# Nanobody substitutions against an LprI-like domain

A binder at this site has to cover hydrophobic side chains without stranding the charged and polar groups among them. The target is a lysozyme inhibitor LprI-like N-terminal domain-containing protein from Pseudomonadota, and its mostly helical site mixes leucine, methionine and aromatic rings with arginine, aspartate and loop backbone. The binder is a nanobody, numbered sequentially along its chain like the target. All structures and outcomes here are model predictions, and experiments might show different effects on binding.

Target sequence: MQGVPAQSEDTADPIDKALRACLAADRGQSTAGMVECLGIAYEAWDRELNRTYDQLMRSLDQASRDKLRAAQRQWLVFRDADMAFQRQEFVAGNGKYGTLAGVTLASDNVETIRRRVMTLRAYLGPD

Starting nanobody: EVQLVESGGGLVQAGGSLRLSCVASGIPLGDRLMAWYRQPPGNERDWVATIFYESKLYADSVKGRFTVSRDNAKNTLYLQMNSLEPEDTATYYCWDAQNGIWGQGTLVTVSS

Here is the predicted structure of the unmutated complex.
Amino acid sequence: MQGVPAQSEDTADPIDKALRACLAADRGQSTAGMVECLGIAYEAWDRELNRTYDQLMRSLDQASRDKLRAAQRQWLVFRDADMAFQRQEFVAGNGKYGTLAGVTLASDNVETIRRRVMTLRAYLGPD
Amino acid sequence: EVQLVESGGGLVQAGGSLRLSCVASGIPLGDRLMAWYRQPPGNERDWVATIFYESKLYADSVKGRFTVSRDNAKNTLYLQMNSLEPEDTATYYCWDAQNGIWGQGTLVTVSS
């Protein structure tokens, strides 16, 4: 599932818009600055993940809440393990990704959490 | 099945220009982190340029001579190469960071 389409900028998520603005500014004109912008976006998506999860939990009956809680717990375990593996690859194999290693890792992390938010939002339905 | 296909390479005299294209299929390019790399004969792949949203970065060796861009309507990434020098001779690859996918490459030869 793809995230927000690039050609729909007026309907883009505010977090995506903020990332675009950060990258367009002077700081976004270096790999270090790109990583900084992505870090800000990651924290914003993390807050949005928590908000979306809480909203979805409140909308579900108990049996569905139990299933969602179990799924989210496993997703968090996977996310943390995957990030730890990716970070090890970045440190140990810095030359594997070359000059863009930090930006690539940061971008992948943002996309992973962003995608989970979009999945949870889909369960909430329209609105 | 994401695919990236480069084109536009060829033989050009020093001082000349070429525009490389990388057509993506299987995904929309959108605002994705994309890059151009090049592999000179007998050497490792070197980073050339990156585009992410509207942000563009260039290796010092190509700043002012190369421009990366994309046309999302055509799902195509471009590398405009001006003032080419013999050391720009290489196979040029586009790269999709999130899928870890390379194109097949397109050869650019710059003669003196």

At the start, the nanobody's CDR2 lies across target L19, L23, M34 and L38, while its D31 and E54 form salt bridges with target R20. Binder Y37, W47, T50 and W95 gather around target L100. Substitutions always refer to the nanobody, and each variant is built on and compared with the running best, initially this starting design.

## P28V and S55Y

The variant with P28V in CDR1 and S55Y in CDR2 is predicted to bind far worse, and cannot be placed reliably on the target. Binder P28 has no lasting target contact, but S55 touches target L23 and hydrogen-bonds to the backbone of target G28. A tyrosine ring may be too large there, although losing the proline could also loosen CDR1.

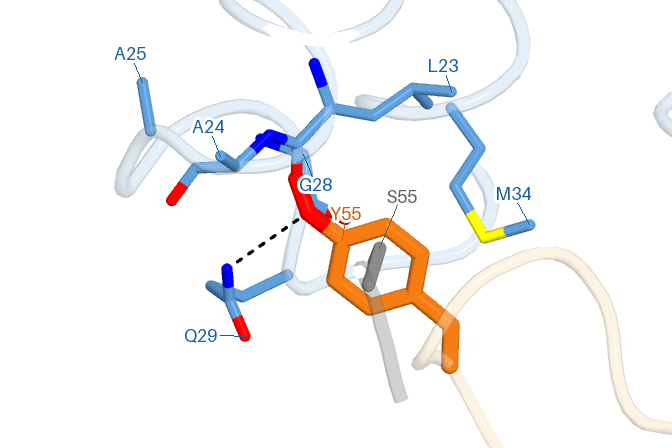
S55Y near target L23, G28 and M34, with the old side chain in gray, the new one in orange and target residues in blue. Each close-up shows one of several predicted models, with close polar atoms joined by dashes; the text goes by what most predictions agree on, which may be fewer bonds.

## L33Q and L57M

Combining L33Q with L57M is predicted to be severely damaging, leaving the binding orientation uncertain. In CDR1, L33 rests against target V103, a hydrophobic contact that a polar amide would probably serve poorly. In CDR2, L57 covers target Q29, S30, T31 and M34, where methionine offers a longer, more flexible chain. Either change could be responsible.

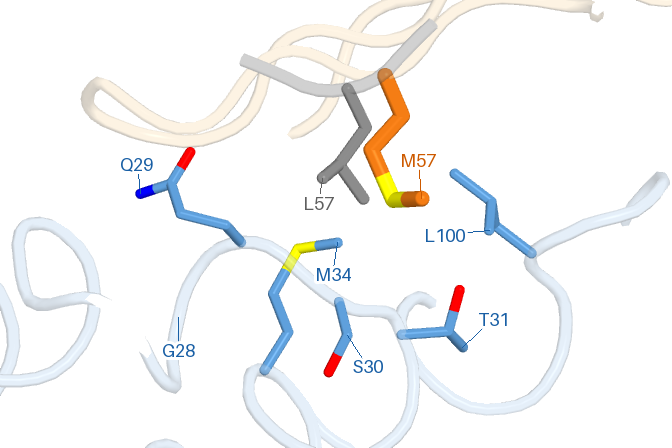
L57M beside target Q29, S30, T31 and M34.

## L33Y and Q98N

With L33Y and Q98N, the nanobody is expected to be a much weaker binder, and no dependable complex emerges. Tyrosine puts a broad ring where leucine meets target V103, while asparagine shortens the CDR3 side chain that reaches target E111. Crowding at position 33 is plausible but is not tested separately.

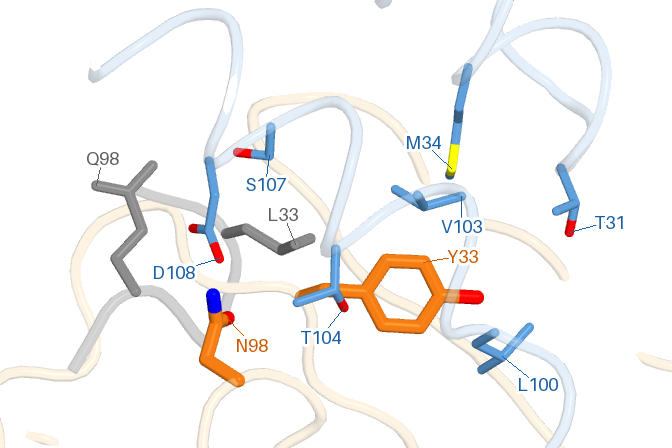
L33Y and Q98N with target residues including V103, T104, S107 and D108.

## R32L

On its own, R32L is predicted to destabilize the complex greatly, to the point that its arrangement is unclear. This CDR1 arginine has no persistent contact with the target, so the contacts do not explain the loss. The loop may need a polar residue here to keep its shape.

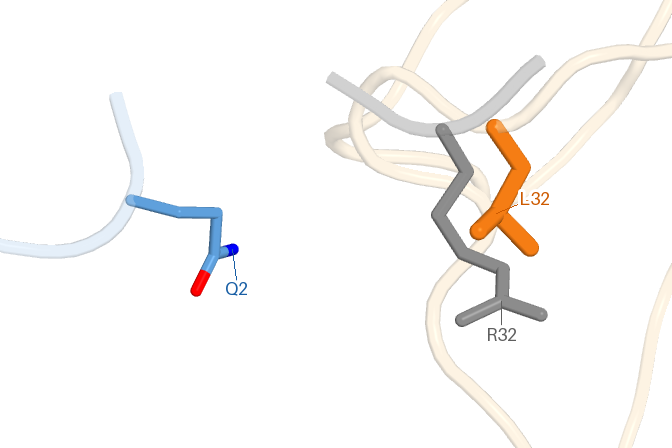
R32L shown with target Q2.

## I27R and L33T

The CDR1 pair I27R and L33T is predicted to bind much worse, without a trustworthy binding mode. Binder I27 does not engage the target, though a charge in its place could disturb the loop. Threonine offers target V103 less hydrophobic surface than leucine does. Neither effect can be separated from the other.

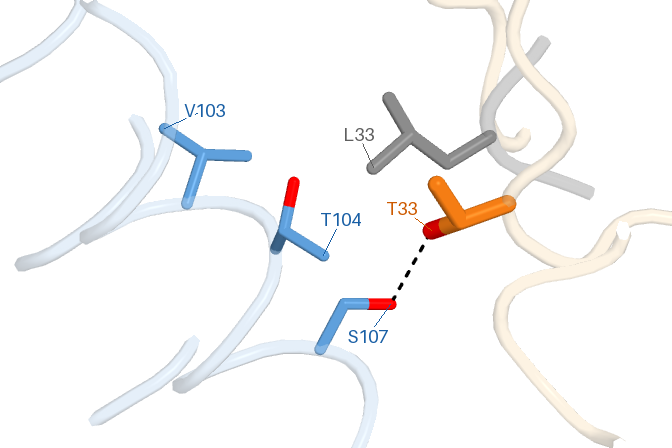
L33T facing target V103, T104 and S107.

## Y53R and L57N

Making Y53R and L57N together in CDR2 is predicted to be highly damaging, and the nanobody's position becomes uncertain. Binder Y53 lies against target L19, R20 and L23, so an arginine there would bring positive charge toward another arginine. Asparagine also replaces the leucine beside target M34 with a polar group, and both changes may contribute.

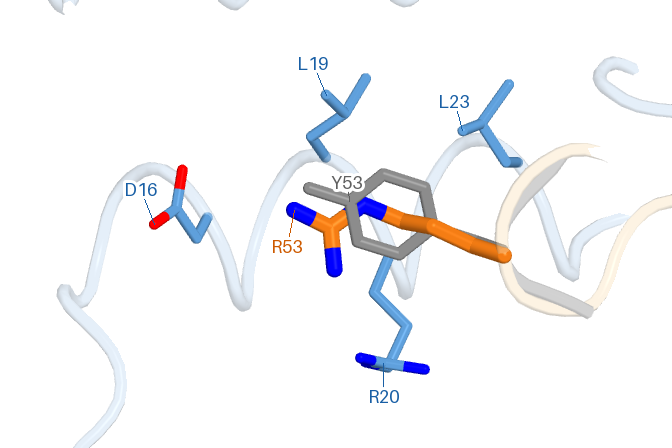
Y53R near target L19, R20 and L23, with the variant laid onto the earlier design's pose.

## I27V and D31Y

The variant carrying I27V and D31Y is predicted to bind worse. Position 27 stays clear of the target with either side chain. Binder D31 gives up its salt bridge with target R20, and the tyrosine finds no stable partner. Elsewhere, binder Y53 loses target L19 and binder Q98 loses target E111. The missing charge pair is the likeliest cause, though I27V may share the cost.

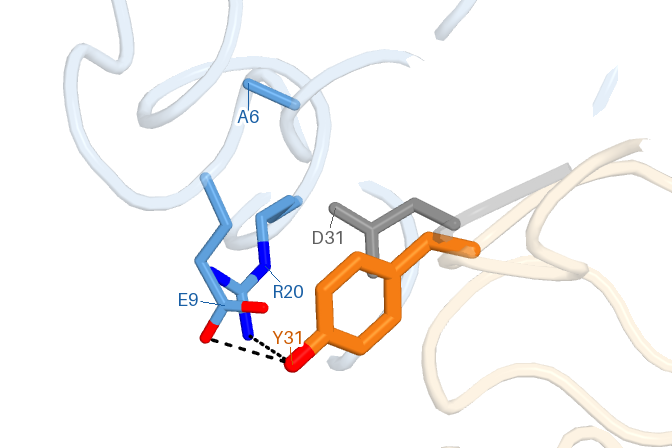
D31Y with target A6, E9 and R20.

## F52R and Y53K

A large destabilization of the complex is predicted for F52R with Y53K, which yields no credible docking arrangement. Binder F52 ordinarily contacts target L23 and L38, next to the surface covered by Y53. Exchanging both rings for cations probably pushes charge onto a leucine patch and close to target R20.

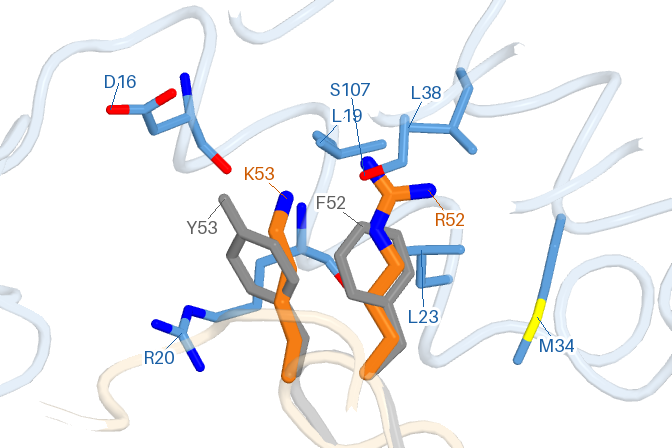
F52R and Y53K near target R20, L23, M34 and L38, with the variant superposed on the earlier design's pose.

## F52I and S55G

The variant with F52I and S55G is predicted to bind better, and becomes the running best. Binder I52 keeps target L23 and L38 and adds M34. G55 gives up the serine's hydrogen bond and only grazes target L23, G28 and M34. Binder E54 gains target A24, while binder L57 loses target T31 and binder Q98 loses target E111.

A branched aliphatic side chain beside a flexible glycine may let CDR2 settle more snugly on this hydrophobic patch. The gain belongs to the pair, and it suggests that the serine's hydrogen bond is dispensable.

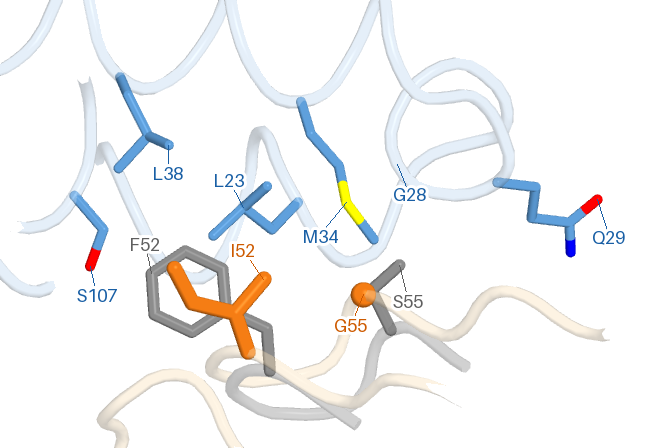
F52I and S55G among target L23, G28, M34 and L38.

## T50N and Y53V

Adding T50N and Y53V in CDR2 is expected to give a weaker binder. Asparagine still touches target L100, but presents an amide to that hydrophobic side chain. Valine keeps target R20 and L23 without reaching L19, and binder L57 loses target Q29. Poorer hydrophobic coverage at either substituted position could account for the decline.

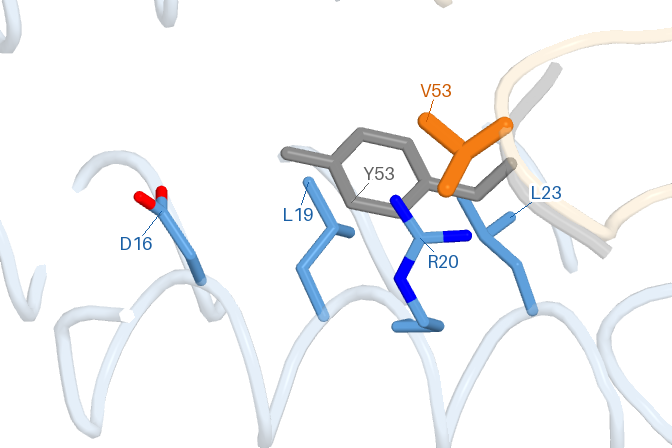
Y53V alongside target D16, L19, R20 and L23.

## R32N and G100K

Together, R32N and G100K are predicted to stabilize the complex, and both are carried into the running best. Position 32 remains out of steady contact, and remains polar. In CDR3, lysine replaces a noncontacting glycine and forms a salt bridge with target D108. The variant also gains contacts seen in the starting design: binder Y37 hydrogen-bonds to the target Y97 backbone, binder W47 meets target T99, and binder L57 meets target T31.

The new charge pair is the most direct explanation, but R32N could also help through the shape of CDR1.

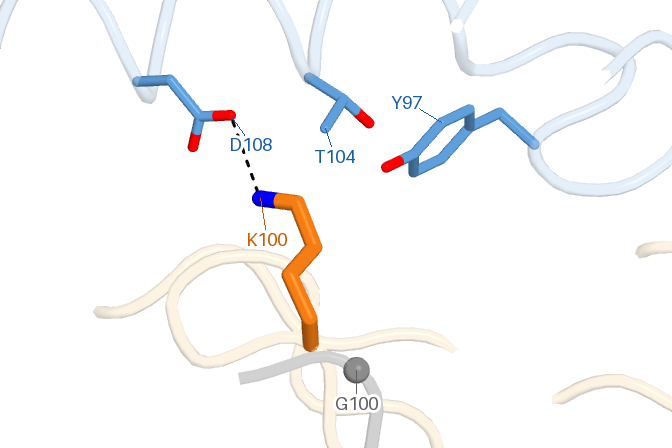
G100K with target Y97, T104 and D108.

## I52L and L57R

The combination of I52L and L57R is predicted to bind far worse, with no well-defined placement. Leucine preserves hydrophobicity but moves the branch point of the side chain that fits against target L23, M34 and L38. Arginine brings length and charge to the stretch from target Q29 to M34. It is the more drastic change, though its role is not isolated.

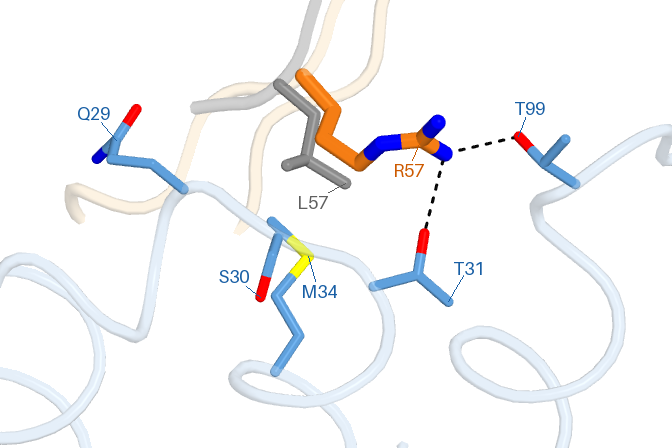
L57R near target Q29, S30, T31, M34 and T99.

## D31N and Y53G

Pairing D31N with Y53G is predicted to be damaging. Neutral N31 only brushes target R20, where aspartate makes a salt bridge. G53 keeps a faint contact with target L23 in place of the ring's coverage of L19, R20 and L23. Binder E54 also loses its packing against target R20, and binder W47 loses target T99. Both substitutions appear to weaken the hold around the same arginine.

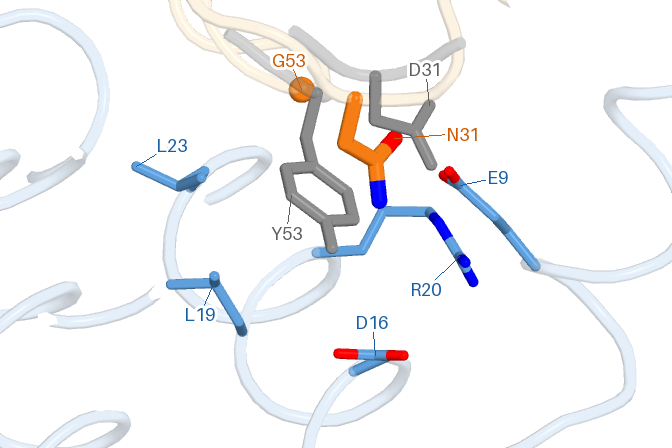
Y53G and D31N around target L19, R20 and L23.

## G55L

G55L alone is expected to make a far weaker binder, and the model cannot settle on a complex. The glycine sits just within reach of target L23, G28 and M34, so leucine might seem able to add hydrophobic contact. More likely there is no room, or the turn needs a backbone shape that leucine disfavors. Either reading fits the earlier S55Y variant.

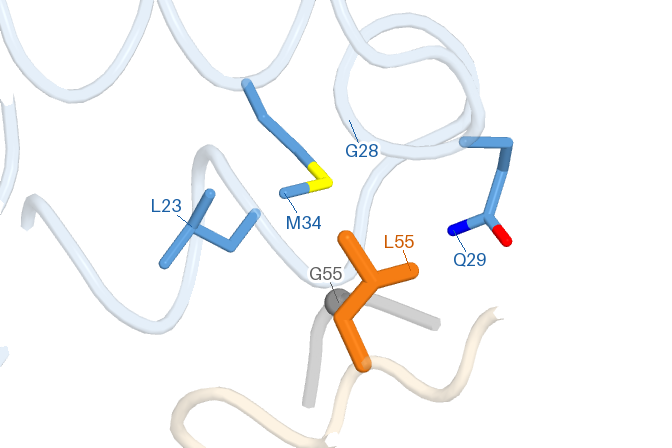
G55L beside target L23, G28, Q29 and M34.

## D31P and Y53K

Predicted binding is much worse with D31P and Y53K, and the interface is no longer reliably defined. Proline removes the carboxylate paired with target R20 and constrains CDR1. Lysine replaces the ring beside that arginine with a positive charge. Together they probably turn local attraction into repulsion.

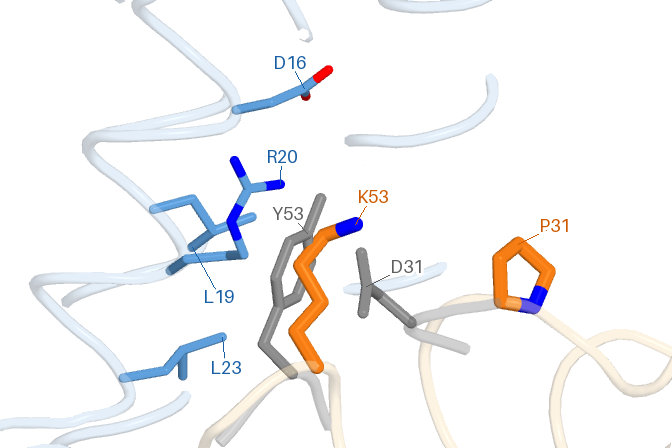
Y53K and D31P with target D16, L19, R20 and L23.

## L33E and G55L

L33E with G55L is predicted to destabilize the complex severely, leaving no convincing bound structure. Glutamate would put a charge where binder L33 contacts target V103 and T104, and leucine again replaces the glycine near target L23 and G28. Since G55L alone is enough for a large predicted loss, this variant says little about L33E.

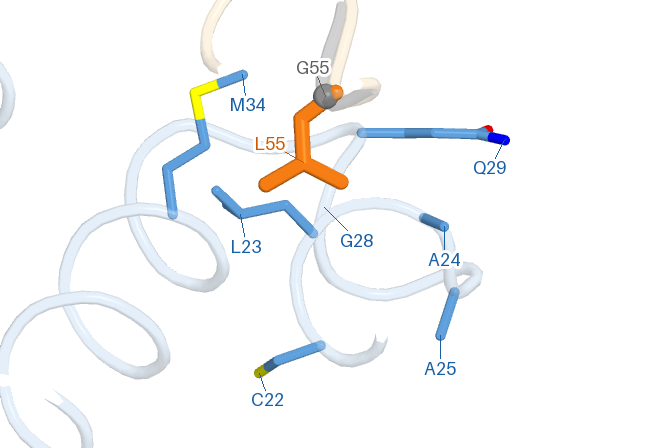
G55L near target L23, G28 and M34, with the variant overlaid on the earlier design's pose.

## L57A

The single substitution L57A is predicted to be advantageous, and it joins the running best. Alanine keeps target S30 and M34 while releasing Q29 and T31. Its neighbors take up new contacts, binder W47 with target T31 and binder T50 with target M34. Trimming the leucine apparently lets the surrounding surface approach the target, so a residue that touches less can still improve the overall fit.

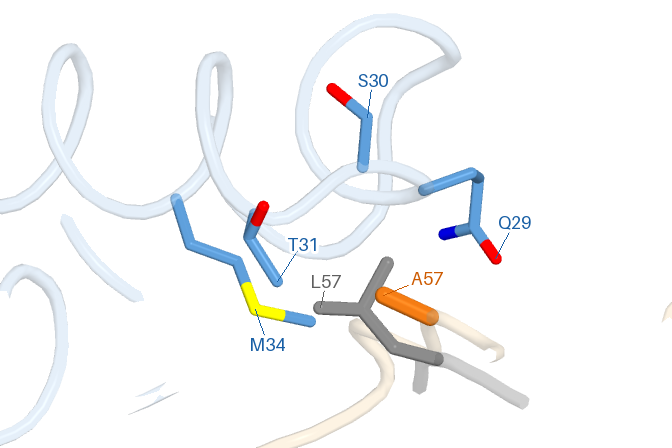
L57A against target Q29, S30, T31 and M34.

## Y53F and A57E

The variant with Y53F and A57E is predicted to bind far worse. Phenylalanine keeps the tyrosine's contacts with target R20 and L23 and also reaches L19. E57 touches target S30 and T31 and hydrogen-bonds to both the backbone and side chain of T31, but loses target M34. Binder W47 loses target T31, and binder Y37 loses its packing against target Y97.

The new hydrogen bonds may not repay the cost of partly burying a carboxylate and displacing its neighbors. That points toward A57E, although losing the tyrosine hydroxyl is not tested alone.

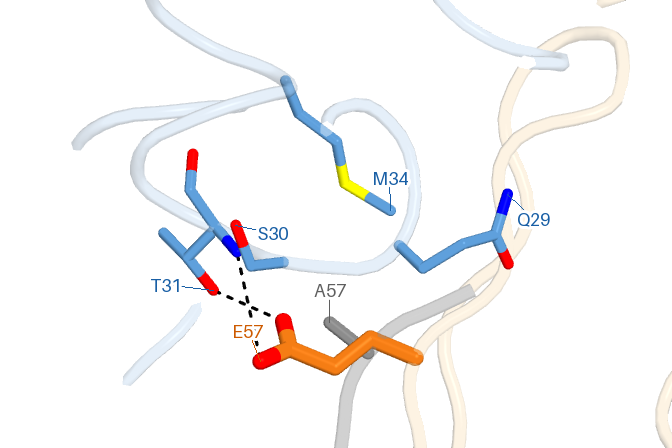
A57E with target Q29, S30, T31 and M34.

## Y53R

By itself, Y53R is expected to give a weaker binder. The arginine retains target R20 and L23 and extends to L19, but its positive charge sits close to that of R20. Repulsion probably outweighs the added contact. The loss is milder than with Y53R and L57N together, which suggests that L57N contributed there, although the backgrounds differ.

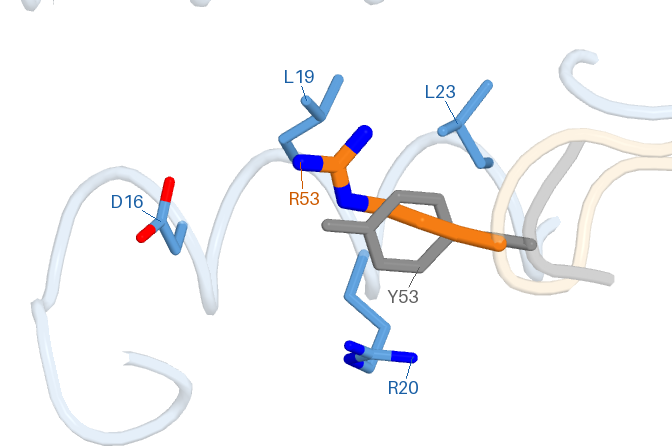
Y53R next to target D16, L19, R20 and L23.

## What this target wants from a binder

The best design overall carries R32N, F52I, S55G, L57A and G100K. It is predicted to bind far better than the starting nanobody, and its interface is modelled with confidence.

Final nanobody: EVQLVESGGGLVQAGGSLRLSCVASGIPLGDNLMAWYRQPPGNERDWVATIIYEGKAYADSVKGRFTVSRDNAKNTLYLQMNSLEPEDTATYYCWDAQNKIWGQGTLVTVSS

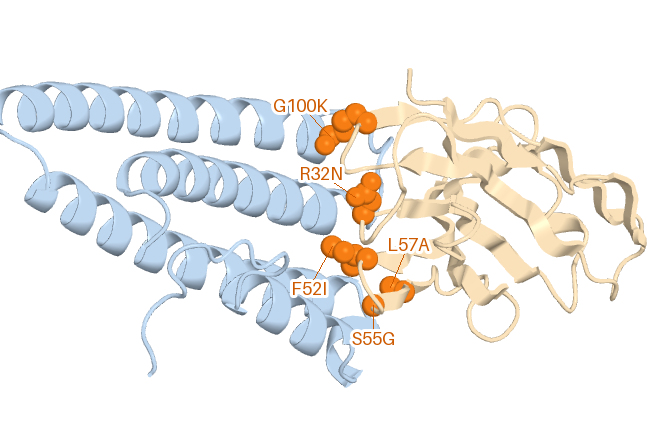
The whole final complex, with the target in pale blue, the binder in pale orange and side chains that differ from the start as orange spheres.

The predictions favor a close hydrophobic fit with complementary charges at its edges. Binder I52 supplies a branched aliphatic side chain for target L23, M34 and L38, and Y53 lays a neutral ring against target R20 and L23. Binder Y37, W47, T50 and W95 surround target L100, with Y37 also bonding to the target Y97 backbone, though the three aromatics are never varied. Leucine is the safest choice at binder position 33, against target V103 and T104, with the caveat that every replacement comes with another substitution.

At the edges, the favored design offers acidic D31 and E54 to target R20, and basic K100 to target D108, with that lysine also resting against target F90. Small residues are favored in between: glycine at binder position 55 and alanine at 57.

The predictions argue against bulk at binder position 55, long or charged side chains at 57, positive charge at 52 or 53, and loss of the acid at 31. Position 32 is best kept polar even though it does not steadily touch the target. An added contact or hydrogen bond appears worthwhile only when it suits the local charge and leaves the neighboring residues in place.